# Swapping residues in a nanobody against a universal stress protein

The target is a universal stress protein from Spirulina.

Target sequence: MDKTPDQAIPFAEPKAITRILVAVDPRNTNPQVFAQALHLAQLHQSELHICHCLHDLLPPASGAFAGGSLGMYGGSFSPELFEQSQSLIQQEWERVNLWLQQFIDQAQSQGVKATAHHGEGDPGFYICKAAQDWHADLVVVGRRGRSGISEMLMGSVSNHVVHHAPCAVFVVQ

Starting nanobody, numbered sequentially rather than by an antibody scheme: QVQLVESGGGLVQVGGSLRLSCVVSGSDFSSYFVGWYRQAPGKRREMVADIFSDGDTVYAGSVKGRFTISRDNAKKTSYLQMNNVKPEDTGVYYCRLLEGEGYWGQGTQVTVSS

The predicted pose of the binder on its target:
């Protein structure tokens, strides 16, 4: 019971970090999240994958569509408001694509091979599944989520990723 | 070497159904997730659905409850079942295999008519 195990420590060589996935969010823009991921990719000569999950995609079309609550504000469906809501949905997808391209361009300017994609759904779940299927060696996330304050200091997305990612996680303050 | 071929597009009436297929060659397929995207005339390509290697799925809100994505790893094929189609579902549908830099098919046209 009080015998001390062998004192020699079998120090390991570090595993190569060849594929880094970074989760970005235009609504919670800690610029260090991407900056640190890009820097790590430069140092390790890693491929960088930029991931965004559209959780609260669009102002509710049903809000502008107020006709979804018929009778509440005037009681009629407006084809013009419906078209506006569809146009806003399309505009947001276009903005995300253009926005993601800026990250790719920045990585390219630093000599880092980068790709991006975005999906829709629960961000923490999506990030972990993308990391698994892209075979990421490291996931980089910010500590705080978009809403931030509930349950104190850790965002729900970063908390989920830390607990469920299939690889090492780098949490950027 | 990786090739994706979409098929199954065509003309469909509002409220109708259509099934798209994406056959992949030159890839392991089973280890990577597949996304379906669409592009309406004059608009940019947008996500429709993703299916991960283990079968989990994610859908765009505009198609959730109406579209079903699936995969058959033995046939290296992904399917997109489109039910209760609407005019706004009109467009060119692409599949994407997220292996390395990502691969796209050439697309299949879906046209929803009233």
């Amino acid at each position: 019971m009080d015998k001390t195990p062998d004192q020699a420590i079998p120090f390991a060589e570090p595993k190569a970090i060849t594929r880094i996935l970074v989760a970005v969010d235009p609504r919670n823009t800690n610029p260090q999240v991407f900056a640190q991921a890009l820097h790590l990719a430069q140092l390790h000569q890693s491929e960088l994958h930029i991931c965004h999950c559209l959780h609260d995609l669009l102002p509710p079309a049903s809000g502008a569509f107020a006709g979804g609550s018929l009778g509440m504000y005037g009681g009629s469906f407006s084809p013009e408001l419906f078209e506006q809501s569809q146009s806003l949905i399309q505009q947001e997808w276009e903005r995300v694509n253009l926005w993601l391209q800026q990250f790719i361009d920045q990585a390219q300017s630093q000599g880092v091979k980068a790709t991006a994609h975005h999906g829709e759904g629960d961000p923490g779940f999506y990030i972990c599944k993308a990391a698994q299927d892209w075979h990421a060696d490291l996931v980089v996330v910010g500590r705080r989520g978009r809403s931030g304050i509930s349950e104190m200091l850790m965002g729900s997305v970063s908390n989920h990723v830390v607990h469920h990612a299939p690889c090492a996680v780098f949490v950027v303050q | 070497q990786v090739q994706l071929v979409e098929s199954g597009g065509g003309l469909v009436q509002v409220g109708g159904s259509l099934r798209l297929s994406c056959v992949v060659s030159g890839s392991d397929f089973s280890s990577y997730f597949v996304g379906w995207y669409r592009q309406a005339p004059g608009k940019r390509r947008e996500m429709v659905a993703d299916i991960f290697s283990d079968g989990d799925t994610v859908y765009a809100g505009s198609v959730k409850g109406r579209f079903t994505i699936s995969r058959d790893n033995a046939k290296k094929t992904s399917y997109l079942q489109m039910n209760n189609v609407k005019p706004e579902d009109t467009g060119v549908y692409y599949c994407r295999l997220l292996e390395g830099e990502g691969y796209w098919g050439q697309g299949t046209q879906v046209t929803v008519s009233s």

All structures and effects on binding described here come from computation, not measurement.

## 1. D54Y

The starting nanobody is the reference, and it cannot be placed reliably on the target, so its residues have no known partners. D54Y replaces a small acid in CDR2 with an aromatic ring. The swap is computed to be unfavorable, and the binding mode stays uncertain.

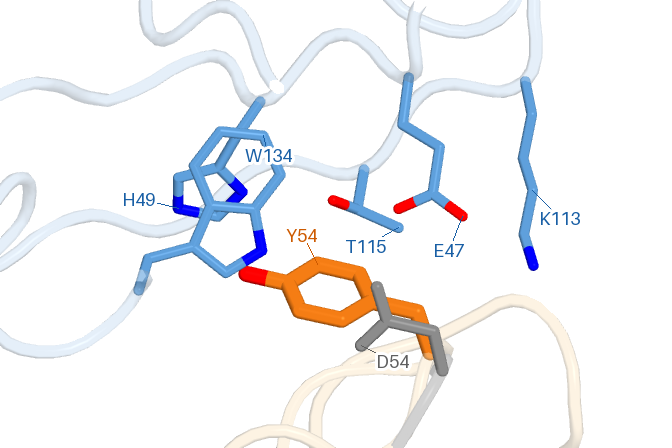
D54Y near target H49, T115 and W134, with the old side chain overlaid in gray, the new one in orange and target residues in blue. In every panel, a dashed line is a polar contact in that particular model; the text goes by what most predictions agree on, which may be fewer bonds.

## 2. F52D

F52D turns a CDR2 ring with no assigned partner into a short, charged side chain. The predicted effect is negative. Losing hydrophobic surface may matter, but the mutant's placement is too doubtful to tell.

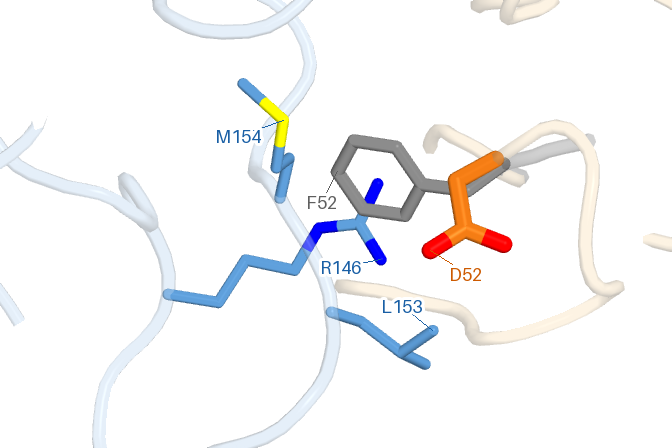
F52D with target R146, L153 and M154.

## 3. F33Y and S53N

F33Y adds a hydroxyl in CDR1, while S53N puts an amide in CDR2. Together they are expected to hurt. No dependable contacts emerge, and neither swap can be singled out.

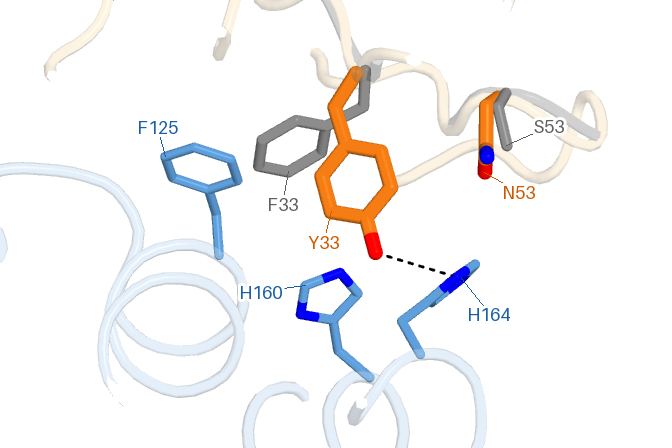
F33Y and S53N with target F125, H160 and H164.

## 4. F33K and D54F

Here CDR1 trades a ring for a positive charge, and CDR2 trades a negative charge for a ring. The mutant comes out behind in the prediction, with its position on the target unresolved.

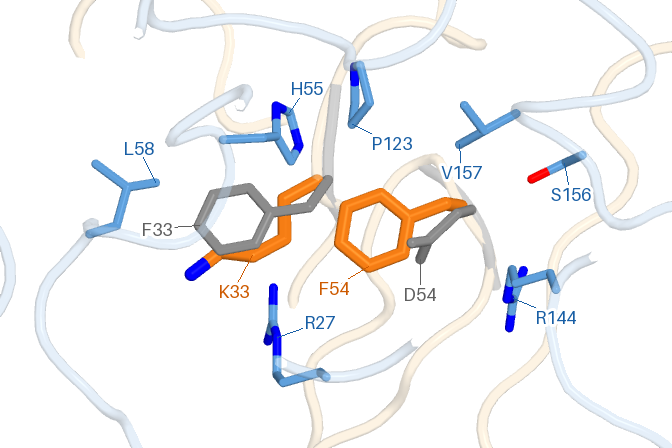
F33K and D54F with target R27, H55, L58 and R144.

## 5. Y32T and D56V

Two small, branched side chains replace a CDR1 tyrosine and a CDR2 aspartate. This pair is computed to be unfavorable, and there is no trustworthy interface to explain why.

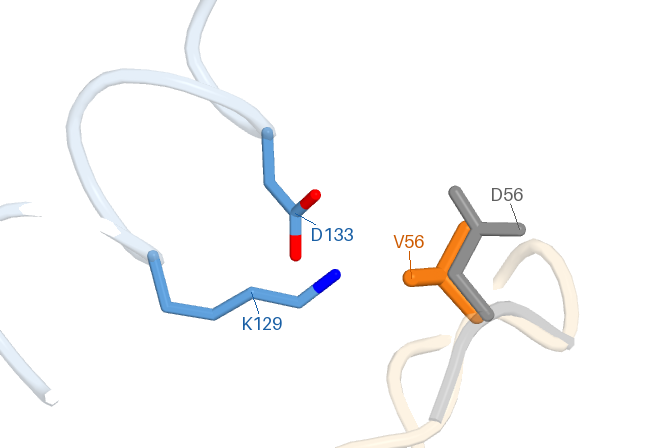
D56V with target K129 and D133.

## 6. D54L and Y59L

Leucines replace both an acid and an aromatic residue in CDR2. The predicted effect is negative, and the docking remains ambiguous. Every mutant so far that makes position 54 more hydrophobic has lost ground, though only D54Y tests this alone.

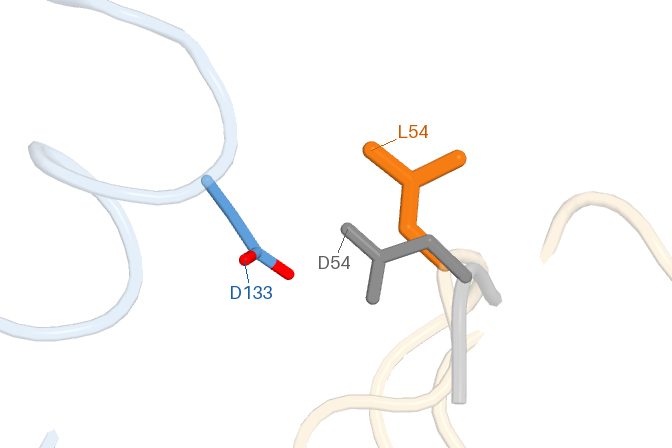
D54L with target D133.

## 7. D56L and L98T

D56L removes a charge from CDR2, and L98T makes a CDR3 side chain smaller and more polar. The combination is expected to hurt. Neither new residue has a partner that can be named with confidence.

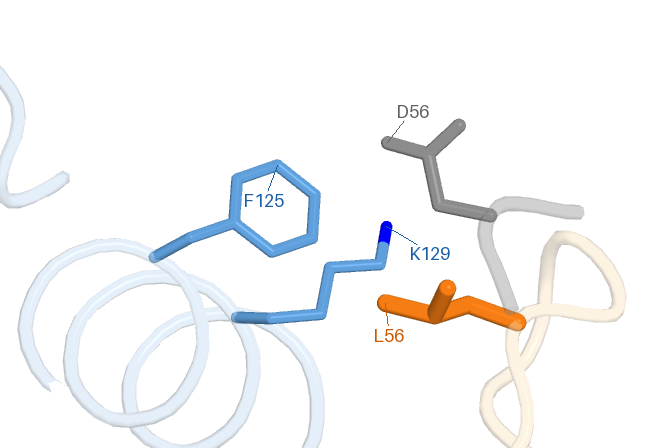
D56L with target F125 and K129.

## 8. D56N and V58T

These CDR2 swaps preserve shape while changing chemistry: an acid becomes an amide, and a methyl becomes a hydroxyl. In the prediction, the mutant falls behind the reference and finds no settled orientation.

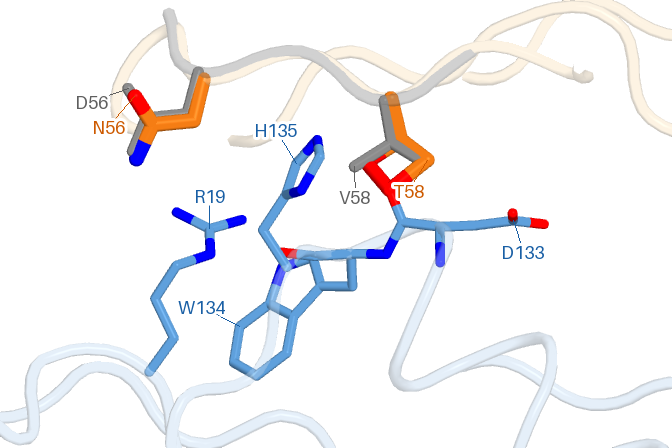
D56N and V58T with target R19, D133, W134 and H135.

## 9. Y32D

Y32D exchanges the CDR1 tyrosine for a short acid. The computed effect is unfavorable. The complex stays poorly defined, so the cause could be the lost ring or the added charge.

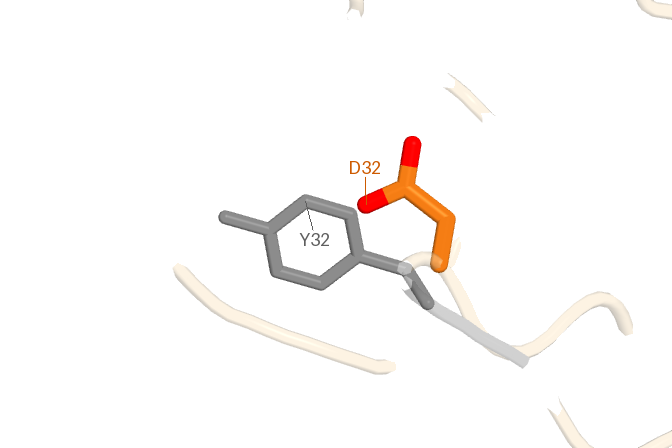
Y32D, with no target residue near enough to draw.

## 10. Y32D and E101Q

The same CDR1 swap now comes with E101Q, which neutralizes an acid in CDR3. The predicted effect is negative, again without a credible binding mode. Restoring the original net charge is not enough to rescue Y32D.

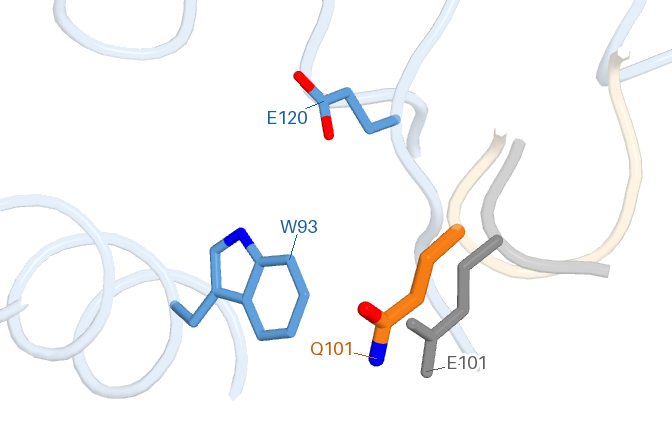
E101Q with target W93 and E120.

## 11. D50E

D50E keeps a CDR2 charge but extends its reach by one carbon. The swap is expected to hurt, and no firm contacts account for the loss.

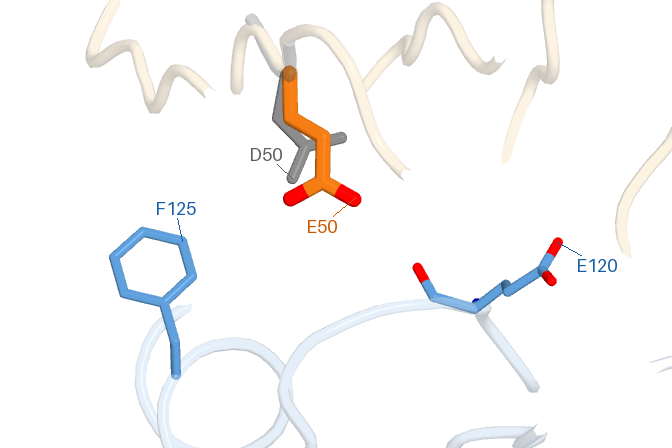
D50E with target E120 and F125.

## 12. F33R

F33R puts a long, positively charged side chain in place of a CDR1 ring. It comes out behind in the prediction, with its placement still uncertain. No mutant lacking F33 has helped, and the starting nanobody remains the reference.

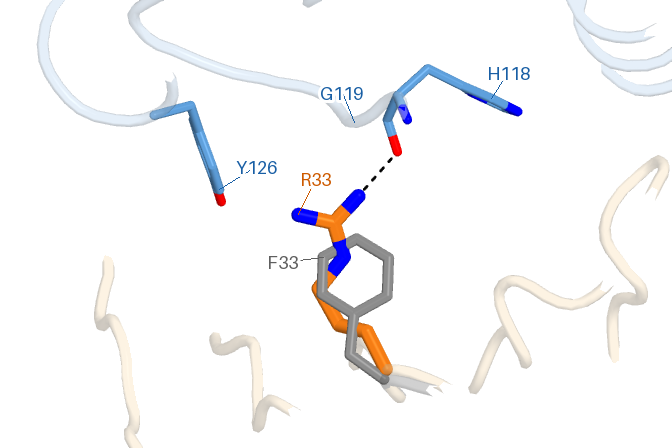
F33R with target H118, G119 and Y126.

## 13. Y32H and Y59F

Y32H puts a smaller, polar ring in CDR1, and Y59F removes a hydroxyl in CDR2. Neither tyrosine has an established partner. The pair is computed to be strongly favorable, and this mutant becomes the reference.

The nanobody now has a defined place on the target. Its H32 rests against H135, in a target loop, and forms a hydrogen bond with it, while F59 only grazes target E120. Histidine offers both a flat ring and hydrogen-bonding nitrogens in a compact side chain, which may suit this spot better than tyrosine, threonine or aspartate. The contacts point toward Y32H, but neither swap is tested alone.

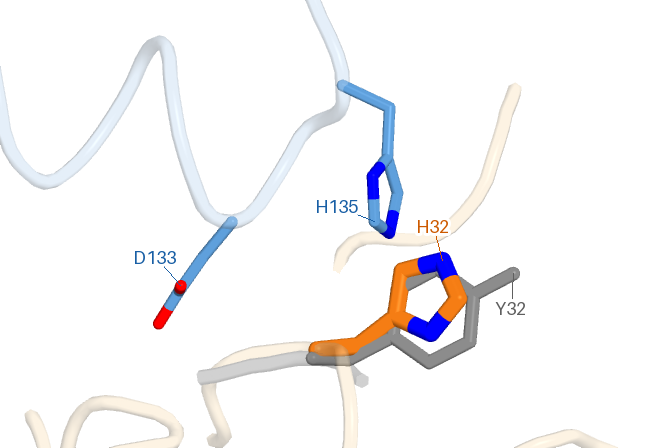
Y32H with target D133 and H135.

## 14. T57Y and G102D

T57Y enlarges a CDR2 residue that has no consistent contact with the target. G102D adds an acid in CDR3, where the glycine just brushes target T115. The predicted effect is positive, and both swaps enter the reference.

Y57 also lacks a lasting partner, and D102 only skims target A116, so their own contacts explain little. Elsewhere, the nanobody's F33 backbone gains a hydrogen bond to target D133, D50 settles against target Y126, and L98 moves from target H117 to W134. Its V58 loses contact with target E120, and its G100 backbone loses a hydrogen bond to target W134. The benefit may come from this reseating, for which either swap could be responsible.

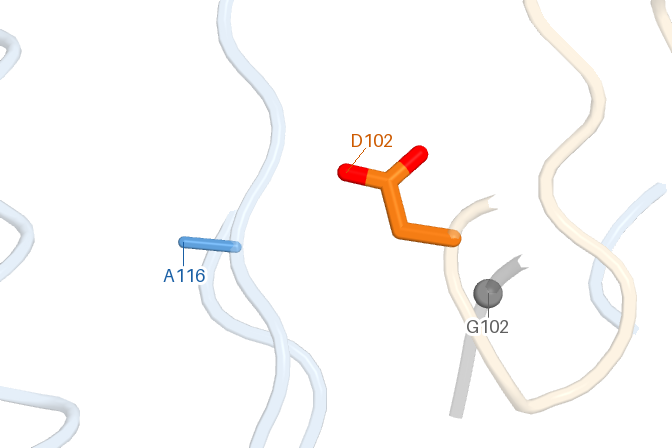
G102D with target A116.

## 15. F52A and D54N

In the reference, CDR2 meets a target helix: F52 lies against Y126, K129 and D133, and D54 forms a salt bridge with K129. F52A removes the ring, and D54N removes the charge. The mutant comes out far behind in the prediction and is dropped.

It can no longer be positioned reliably. Alanine cannot cover the same surface, and asparagine cannot form a salt bridge, so either loss, or both, could loosen the hold on the helix.

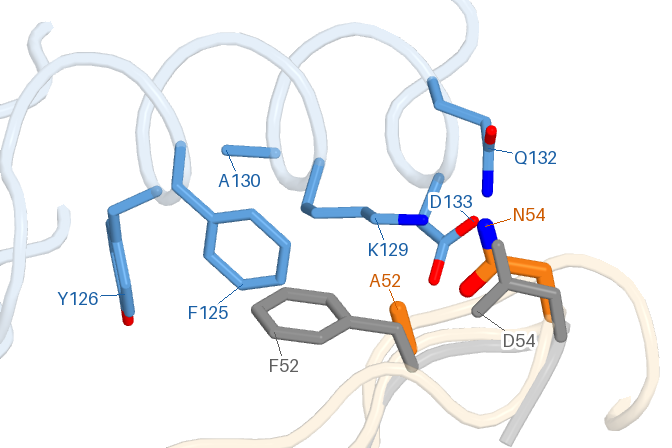
F52A and D54N, overlaid on the reference pose, with target Y126, K129 and D133.

## 16. F52L and S53T

F52L keeps a hydrophobic side chain at the spot facing target Y126, K129 and D133. S53T adds a methyl to a serine that hydrogen-bonds to target Q132 and D133, reaching D133 through its backbone as well. These swaps are expected to hurt badly, so the reference stands.

The defined binding mode is lost again. Leucine may be a poor substitute for a flat ring, or threonine may crowd the hydrogen bonds. The two effects cannot be separated, although aspartate, alanine and leucine at 52 all appear only in losing mutants.

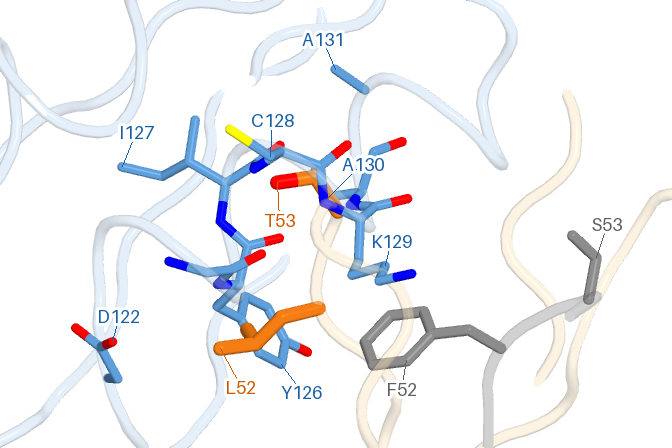
F52L and S53T, overlaid on the reference pose, with target F125, Y126 and K129.

## 17. D50H

The nanobody's D50 sits against target Y126 and hydrogen-bonds to it. D50H replaces this CDR2 acid with a larger, mostly neutral ring. The predicted effect is strongly negative, and D50 stays.

H50 keeps a hydrogen bond to Y126 but leans against target H117 instead. Since D50E also loses in the starting background, the position probably needs aspartate's short reach, and perhaps its charge too. Preserving a hydrogen bond does not ensure a good fit.

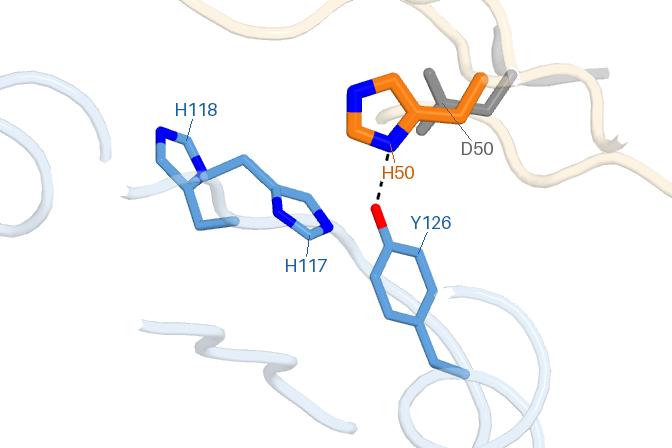
D50H with target H117, H118 and Y126.

## 18. L98I

In CDR3, L98 touches target H49, T115 and W134. L98I keeps its size and hydrophobicity but moves the branch closer to the backbone. The swap is computed to be favorable and is kept.

I98 retains target H49 and T115 and exchanges W134 for H117, so all three partners now lie on strands. Its shape probably fits that surface better. Threonine branches the same way but loses when paired with D56L, which hints, inconclusively, that nonpolar bulk also matters.

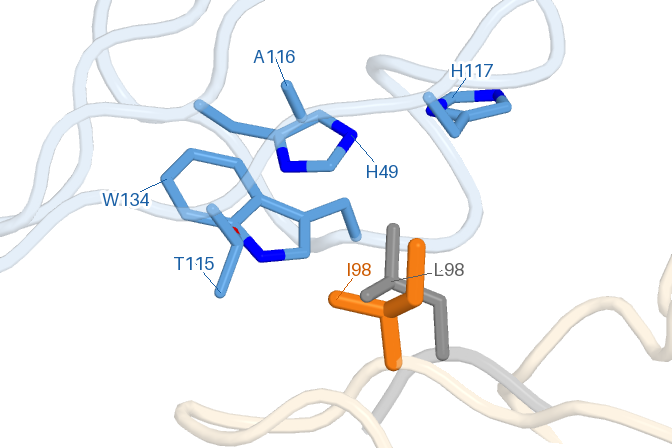
L98I with target H49, T115, H117 and W134.

## What this target wants

The best design carries Y32H, T57Y, Y59F, L98I and G102D. It is predicted to bind far better than the start, through a confidently modelled interface.

Final sequence: QVQLVESGGGLVQVGGSLRLSCVVSGSDFSSHFVGWYRQAPGKRREMVADIFSDGDYVFAGSVKGRFTISRDNAKKTSYLQMNNVKPEDTGVYYCRLIEGEDYWGQGTQVTVSS

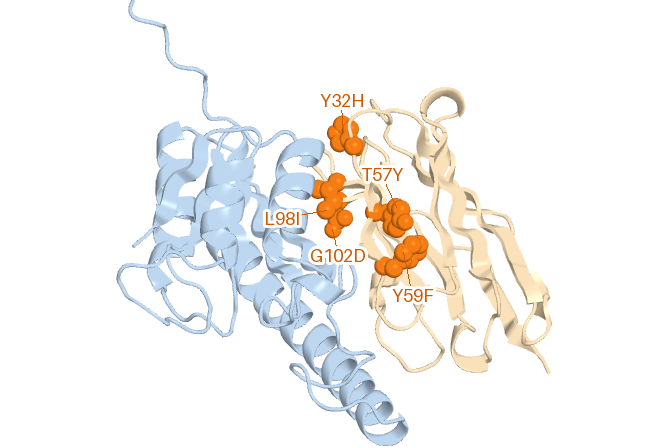
The final complex, with the target in pale blue, the nanobody in pale orange and the changed side chains as orange spheres.

Along the target helix spanning F125 to W134, the predictions favor a CDR2 with a short acid at 50 for Y126, an aromatic ring at 52, and serine at 53 to hydrogen-bond with D133. Acids at 54 and 56 pair with target K129, and V58 covers target F125 and Y126.

In CDR1, they favor histidine at 32 against target H135, which S31 hydrogen-bonds to in the final model, and phenylalanine at 33 against target H117 and D133. In CDR3, they favor isoleucine at 98 on the target's strands, flanked by R96 bonding to the target's A116 backbone and E101 pairing with target K113. Framework residues R44, M47 and G61 reach target E94, W93 and E120, respectively, but are never varied. Y57, F59 and D102 arrive in paired swaps and have no clear contact in the final model.

The predictions argue against enlarging position 50, replacing the rings at 33 and 52, or removing the charges at 54 and 56. The warning on D50 is the firmest, since the others rest on paired swaps or uncertain poses.